# Designing a minibinder for a phage IDEAL domain-containing protein

How can a small helical protein grip a surface where greasy and aromatic side chains lie among charged ones? Covering the nonpolar groups is favorable, but any charge stripped of water along the way needs a new partner. This site, on an IDEAL domain-containing protein from unclassified Caudoviricetes, poses that problem.

Target sequence: MVKCKSCGDSGIIHGSTTFCFCKNGKLREIQHTANLNAQAAAMKEAEERAAREAEKAEQLELEVKTEPRFKPGDWVTWTSLASVYHMYGFVISIKNETSANVRVVWISKDGVKRRVNKDEEFNNIGIHRLQPWKLEPIPNHVAIDLALDTNDREWFEQLTKGVEWK

Starting binder: DLERLYREMKRRAGRDPRAQMRVMMDLRRRHPDVSEQEMQLLMDPLMKLFRQDGIDFSGVFRQFMREFRRSQ

All structures and binding effects here are computed, so read each as a prediction rather than a measurement.

Initially, binder L27, H31, M39 and L42 gather around target L81, while binder L41 lies against target Y85, M87 and F122. Binder E38 hydrogen-bonds to target W78 and forms a salt bridge with target R129.

Each mutant is made from, and compared with, the parent sequence, meaning the best design so far. Residues belong to the binder unless marked as the target's.

## D1Q and L42K

What would you expect D1Q with L42K to do to binding strength?

Prediction: Probably weaken it. In the parent, D1 grazes target A82, and L42 in helix 3 rests on target L81. The mutant cannot be placed reliably. A lysine charge against leucine is a plausible cost, though D1Q may contribute.

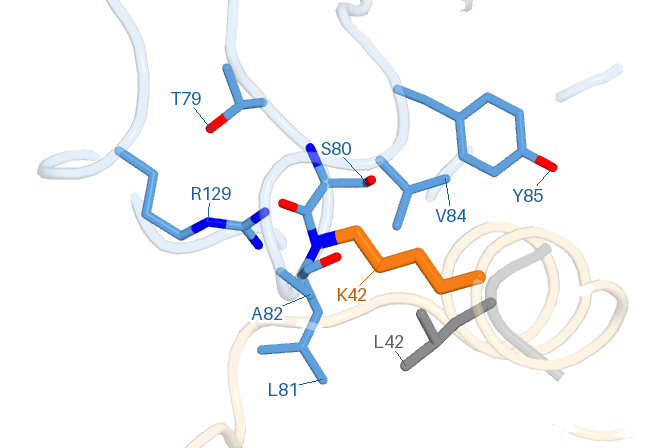
L42K is overlaid on the parent pose near target L81 and Y85, with the old side chain gray, the new one orange and target residues blue. The close-ups each come from a single predicted structure, whose polar contacts are dashed; the text follows the consensus of the predictions, so the two can differ.

## L2D and Q20I

Would you expect L2D with Q20I to destabilize the complex?

Prediction: Yes, it is likely destabilized. L2, in the N-terminal loop, covers target V84, whereas Q20 in helix 2 has no regular partner. Aspartate may give up that nonpolar contact, but the mutant's pose is uncertain and neither substitution is isolated.

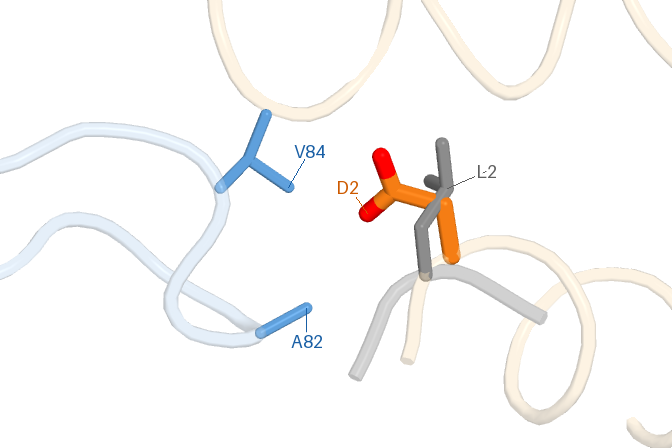
L2D is overlaid on the parent pose beside target A82 and V84.

## Q20I and K48H

In predicted binding, is the Q20I/K48H mutant an improvement or a regression?

Prediction: A regression. Neither Q20 nor K48, in helix 3, touches the target consistently, and no dependable pose emerges for the mutant. The contacts leave this loss unexplained.

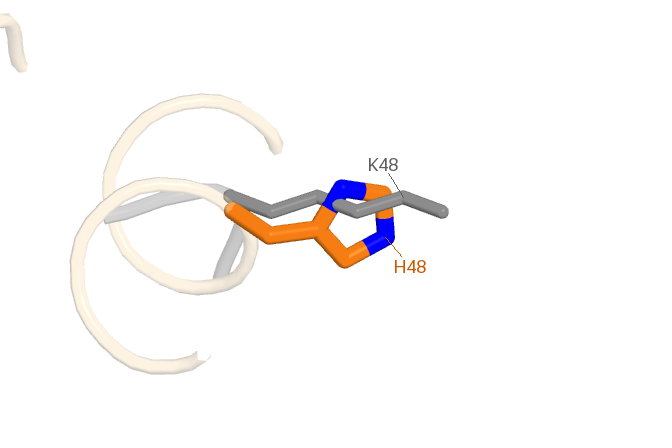
K48H is overlaid on the parent pose, with no target residue nearby.

## L2D, A13G and P45D

Do you estimate that L2D, A13G and P45D together improve, impair or maintain binding?

Prediction: They likely impair it. L2 normally meets target V84, P45 in helix 3 brushes target Y85, and A13 has no lasting contact. Glycine could loosen helix 1 and D2 could forfeit nonpolar packing, but without a trustworthy pose the cause stays open.

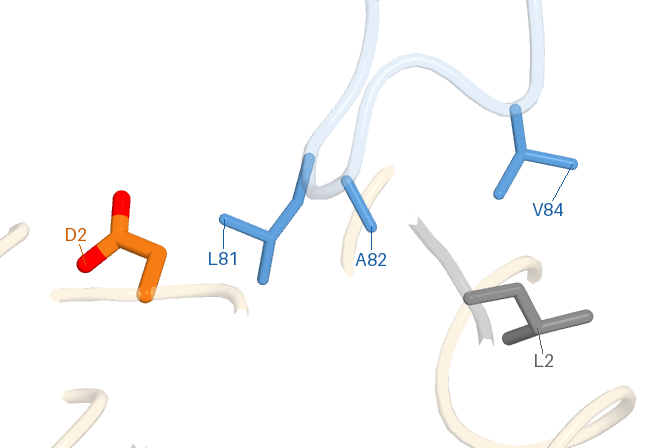
L2D is overlaid on the parent pose near target L81, A82 and V84.

## L2D and E3H

Is L2D with E3H expected to be deleterious to binding?

Prediction: Yes, deleterious. The leucine against target V84 is again replaced, this time along with E3, a loop neighbor without a steady partner. Lost packing may matter, although the new contacts cannot be assigned.

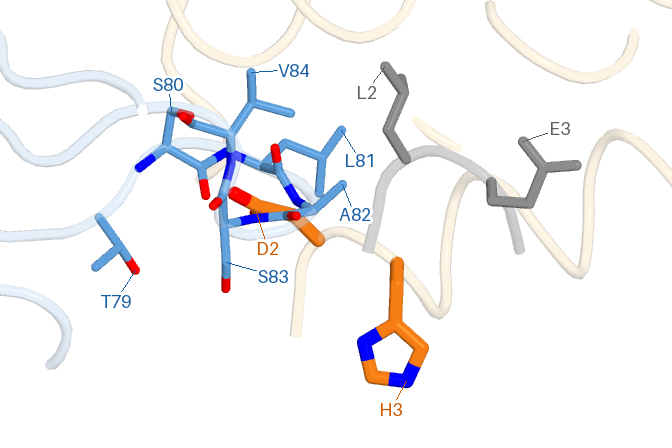
L2D and E3H are overlaid on the parent pose beside target T79 through V84.

## E3H and K48H

How, if at all, would you expect E3H with K48H to change binding strength?

Prediction: They probably weaken it. Neither original side chain holds the target steadily and the mutant's placement is unresolved, so contacts offer no explanation. The starting design remains the parent sequence.

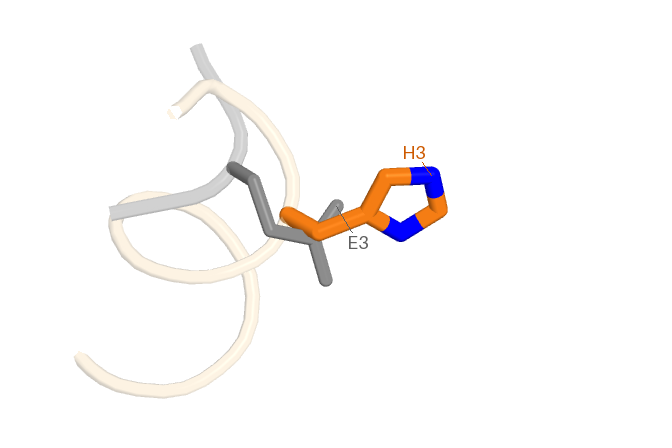
E3H is overlaid on the parent pose, with no target residue in range.

## E3H, P45D and K48H

Would you expect E3H, P45D and K48H together to destabilize the complex?

Prediction: No, it is likely stabilized by a large margin. Where proline only skims target Y85, D45 hydrogen-bonds to it and forms a salt bridge with target K109. H3 and the backbone of L2 gain hydrogen bonds to target D110, while H48 stays unengaged. Elsewhere, D33 loses contacts with target G126 and H128, and D1 now sits near the like charge of target D110.

Only P45D separates this mutant from the previous one, so it makes the difference in this background. Aspartate plausibly supplies polar pairing while relieving proline's strain on helix 3, though it does not suffice alongside L2D and A13G. All three substitutions enter the parent sequence.

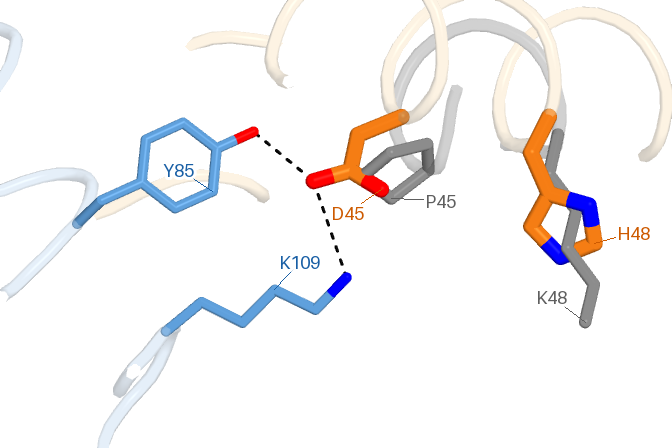
P45D and K48H are shown with target Y85 and K109.

## R30E

For modeled binding, is R30E an improvement or a regression over the parent sequence?

Prediction: A large regression. Neither arginine nor glutamate at this helix 2 position contacts the target steadily. Yet L2 and H3 lose hydrogen bonds to target D110, and D33 regains target G126 and H128. The charge reversal seems to act indirectly, perhaps by shifting how the binder sits.

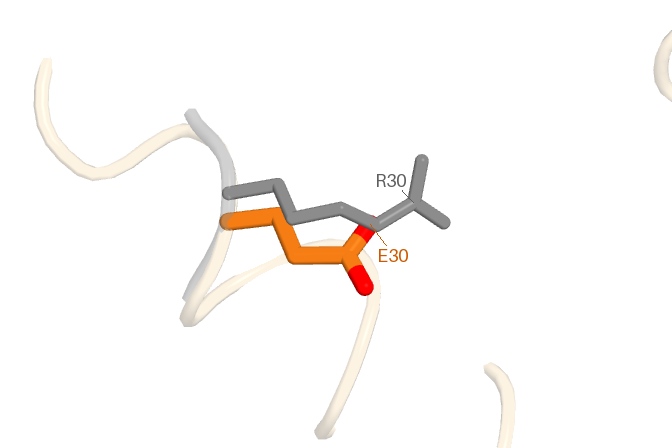
R30E is shown with no target residue close enough to draw.

## Q37L, M39I and L41F

Are Q37L, M39I and L41F together likely to improve, impair or maintain binding?

Prediction: They likely impair it greatly. In the parent's helix 3, Q37 leans on target F122, M39 grazes target L81, and L41 fits against target Y85 and I107. The mutant has no reliable pose. Its replacements are all nonpolar, suggesting that greasiness alone is insufficient and shape matters.

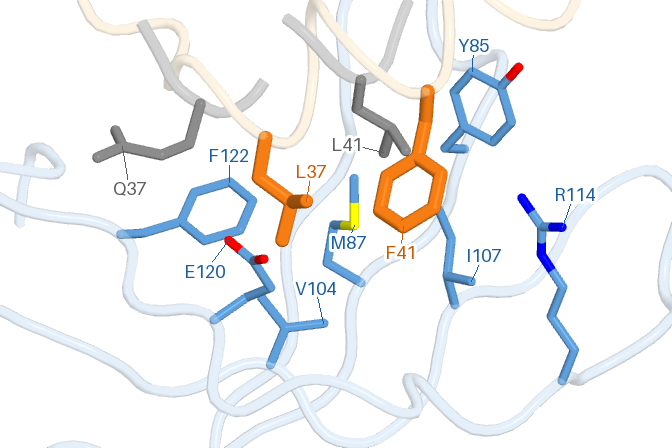
L41F and Q37L are shown with target Y85, M87, I107 and F122.

## D1K and S35G

Is D1K with S35G predicted to harm binding?

Prediction: Yes, severely. K1 removes the like-charge pairing with target D110, makes a backbone hydrogen bond to it, and contacts target S83 and V84. However, G35 gives up serine's light contacts around target F122 and N123, and E38 loses its packing against target S80. Glycine may slacken the loop before helix 3, but the two effects cannot be separated.

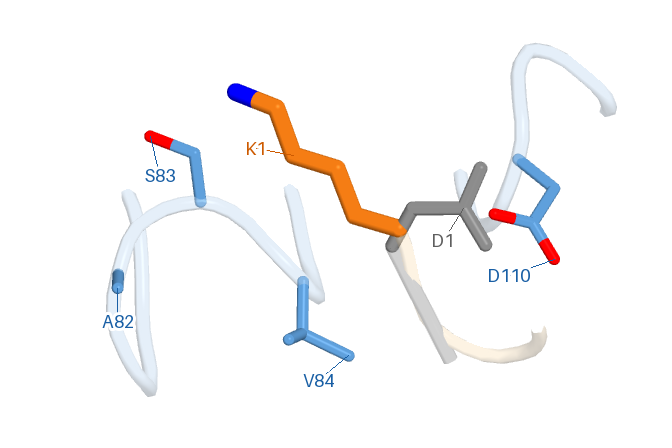
D1K is shown with target A82, S83, V84 and D110.

## D1S

What effect, if any, would you expect D1S to have on binding strength?

Prediction: It probably strengthens binding. D1 holds a negative charge close to target D110, whereas S1 hydrogen-bonds to that carboxylate. Exchanging repulsion for a small, neutral donor is the likely reason for the gain. D1S joins the parent sequence.

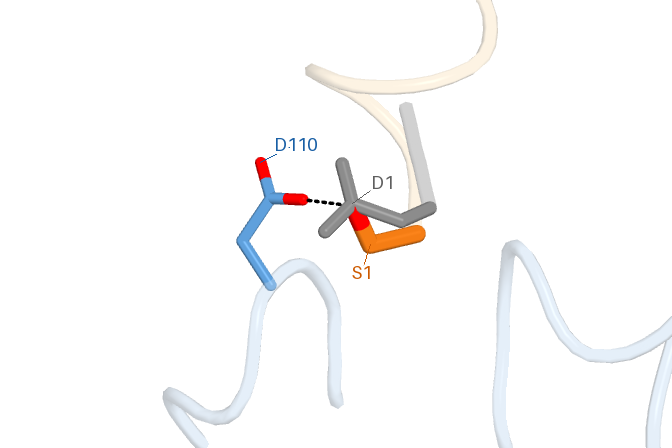
D1S is shown beside target D110.

## L2D and Q63E

Would you expect L2D with Q63E to make the complex less stable?

Prediction: No, it is likely stabilized. D2 gives up leucine's contact with target V84, and the first three residues lose their hydrogen bonds to target D110. Instead, H3 hydrogen-bonds to target Y85, R4 bonds to the backbone of target A82, and D45 settles against target Y85. Position 63, in helix 4, has no steady contact before or after.

The earlier L2D mutants all fare worse than their parent, so context appears to matter. Perhaps having both H3 and D45 permits this rearrangement, though Q63E could also supply the gain. Both substitutions are carried forward.

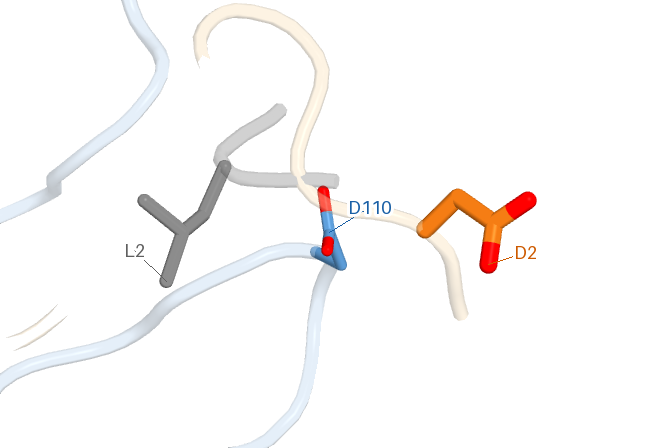
L2D is shown beside target D110.

## S1E, E38W and L42H

Is the S1E/E38W/L42H mutant an improvement or a regression in expected binding?

Prediction: A large regression. S1 now has no regular partner, but E38 hydrogen-bonds to target W78 and S80 and pairs with target R129, while L42 covers target L81 and Y85. The mutant's pose is uncertain. Tryptophan cannot keep the salt bridge and histidine is more polar than leucine, so either could be costly.

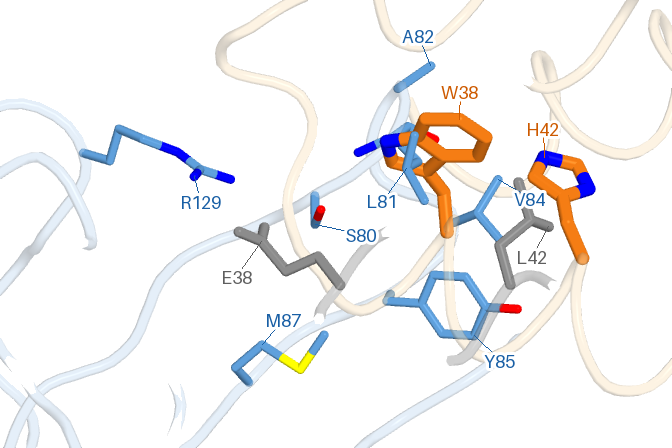
E38W and L42H are overlaid on the parent pose near target S80, L81, Y85 and R129.

## L5A, D33A and E38Y

Would you estimate that L5A, D33A and E38Y improve, impair or maintain binding?

Prediction: They likely impair it sharply. L5 in helix 1 contacts target V84, and loop residue D33 has a backbone hydrogen bond with target R129. No convincing complex emerges. Shortening L5 and removing two acids near target R129, including the salt-bridging E38, may each contribute.

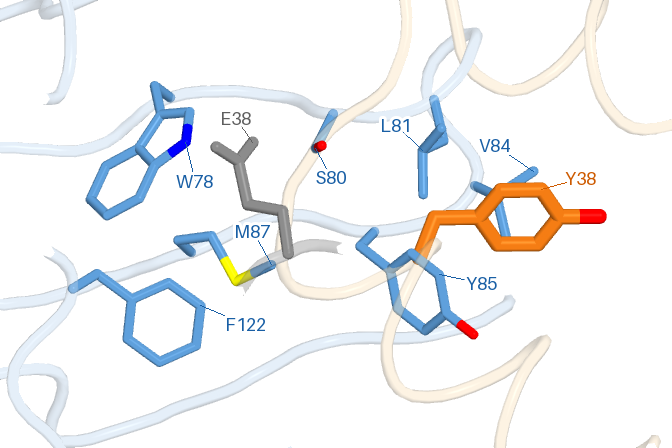
E38Y is overlaid on the parent pose near target W78, S80 and F122.

## S35H, L41I and L42I

Is combining S35H, L41I and L42I likely to be deleterious to binding?

Prediction: Yes, strongly so. S35 only skirts the target, while the two leucines together cover target L81, Y85, M87 and I107. Isoleucine branches closer to the backbone and may fit this helical face poorly, or histidine may crowd the loop. The modeled pose is too uncertain to decide.

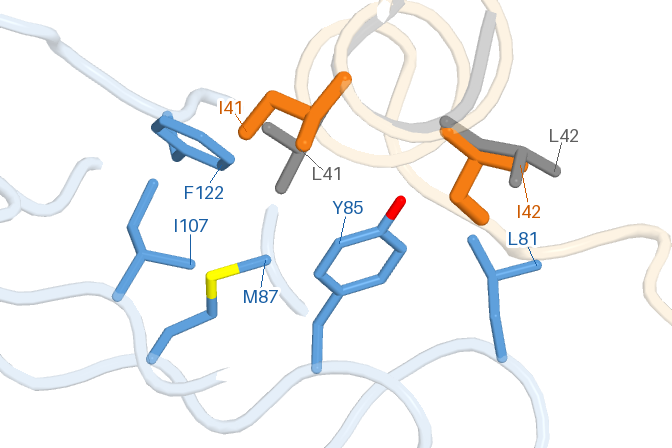
L41I and L42I are overlaid on the parent pose near target L81, Y85, M87 and I107.

## D2S, V34W and L42Y

What would you expect D2S, V34W and L42Y to do to binding strength?

Prediction: Probably weaken it greatly. D2 hardly reaches target D110, but loop residue V34 and helical L42 both press against target L81. Two large aromatic groups could overfill that space, although the mutant yields no dependable structure to check this against.

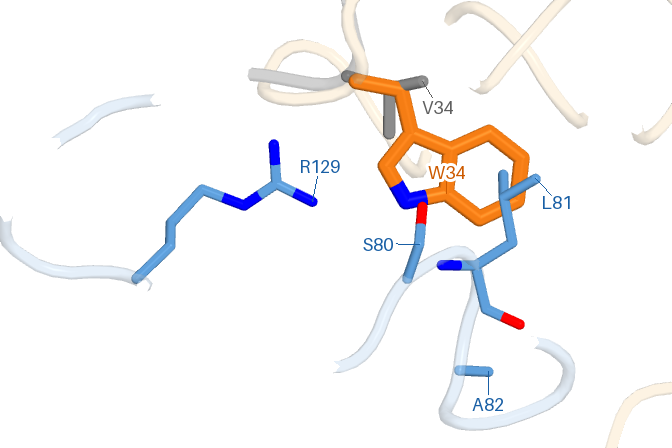
V34W is overlaid on the parent pose near target S80, L81, A82 and R129.

## S1D, D2L and D45P

Would you expect S1D, D2L and D45P to destabilize the complex?

Prediction: Yes, it is likely much less stable. S1 and D2 make little direct contact in the parent, whereas D45 engages target Y85 and K109. The new pose is unresolved, but proline can supply neither the side-chain hydrogen bond nor the salt bridge. This fits the earlier evidence for D45, though three positions revert together.

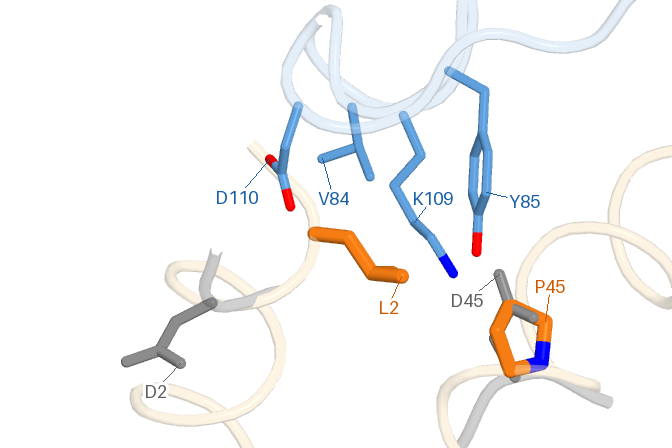
D45P and D2L are overlaid on the parent pose near target V84, Y85, K109 and D110.

## E38Y, L41F and L42K

In predicted binding, does the E38Y/L41F/L42K mutant improve on the parent sequence or regress?

Prediction: It regresses heavily. The substitutions remove the acid paired with target R129, enlarge the side chain against target M87 and I107, and put a charge where leucine meets target L81. Any of these could disrupt the binding face of helix 3, and no reliable pose distinguishes them.

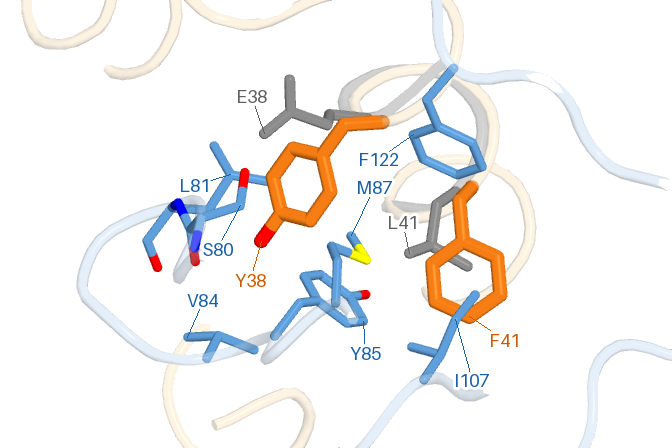
E38Y and L41F are overlaid on the parent pose near target Y85, M87, I107 and F122.

## What this target wants from a binder

The best design overall carries D1S, L2D, E3H, P45D, K48H and Q63E. It is predicted to bind far better than the start, with a confidently modeled interface.

Final sequence: SDHRLYREMKRRAGRDPRAQMRVMMDLRRRHPDVSEQEMQLLMDDLMHLFRQDGIDFSGVFREFMREFRRSQ

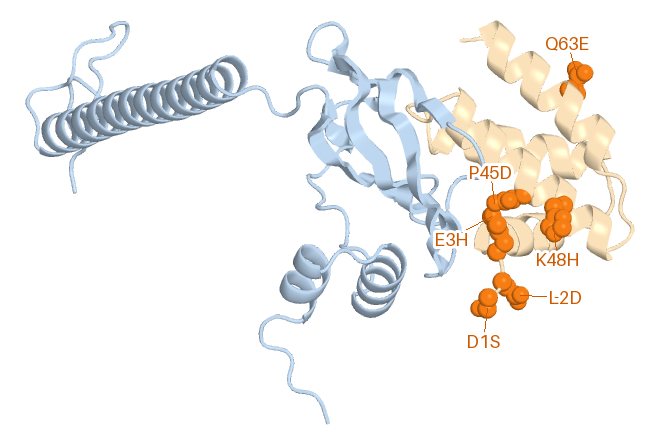
The final complex shows the target in pale blue and the binder in pale orange, with side chains that differ from the start as orange spheres.

The predictions favor a helix 3 face with two leucines flanked by two acids. E38 serves target W78, S80 and R129, and D45 serves target Y85 and K109. Between them, L41 and L42 cover target L81, Y85, M87 and I107. The evidence is most direct for D45, since positions 38, 41 and 42 change only alongside others.

Around this face, the models place L27, H31 and V34 against target L81, R4 and L5 against target V84, and polar H3 and Q37 in hydrogen bonds with target Y85 and the backbone of target N123, respectively. They favor serine over aspartate at position 1 when it lies near target D110, while the value of D2 appears to depend on context.

The predictions argue against proline at 45 and glutamate at 30, even though R30 has no steady target contact. They also disfavor the tested combinations that put aromatics at 34, 38 or 41, isoleucine at 41 and 42, polar or bulky groups at 42, or glycine or histidine at 35.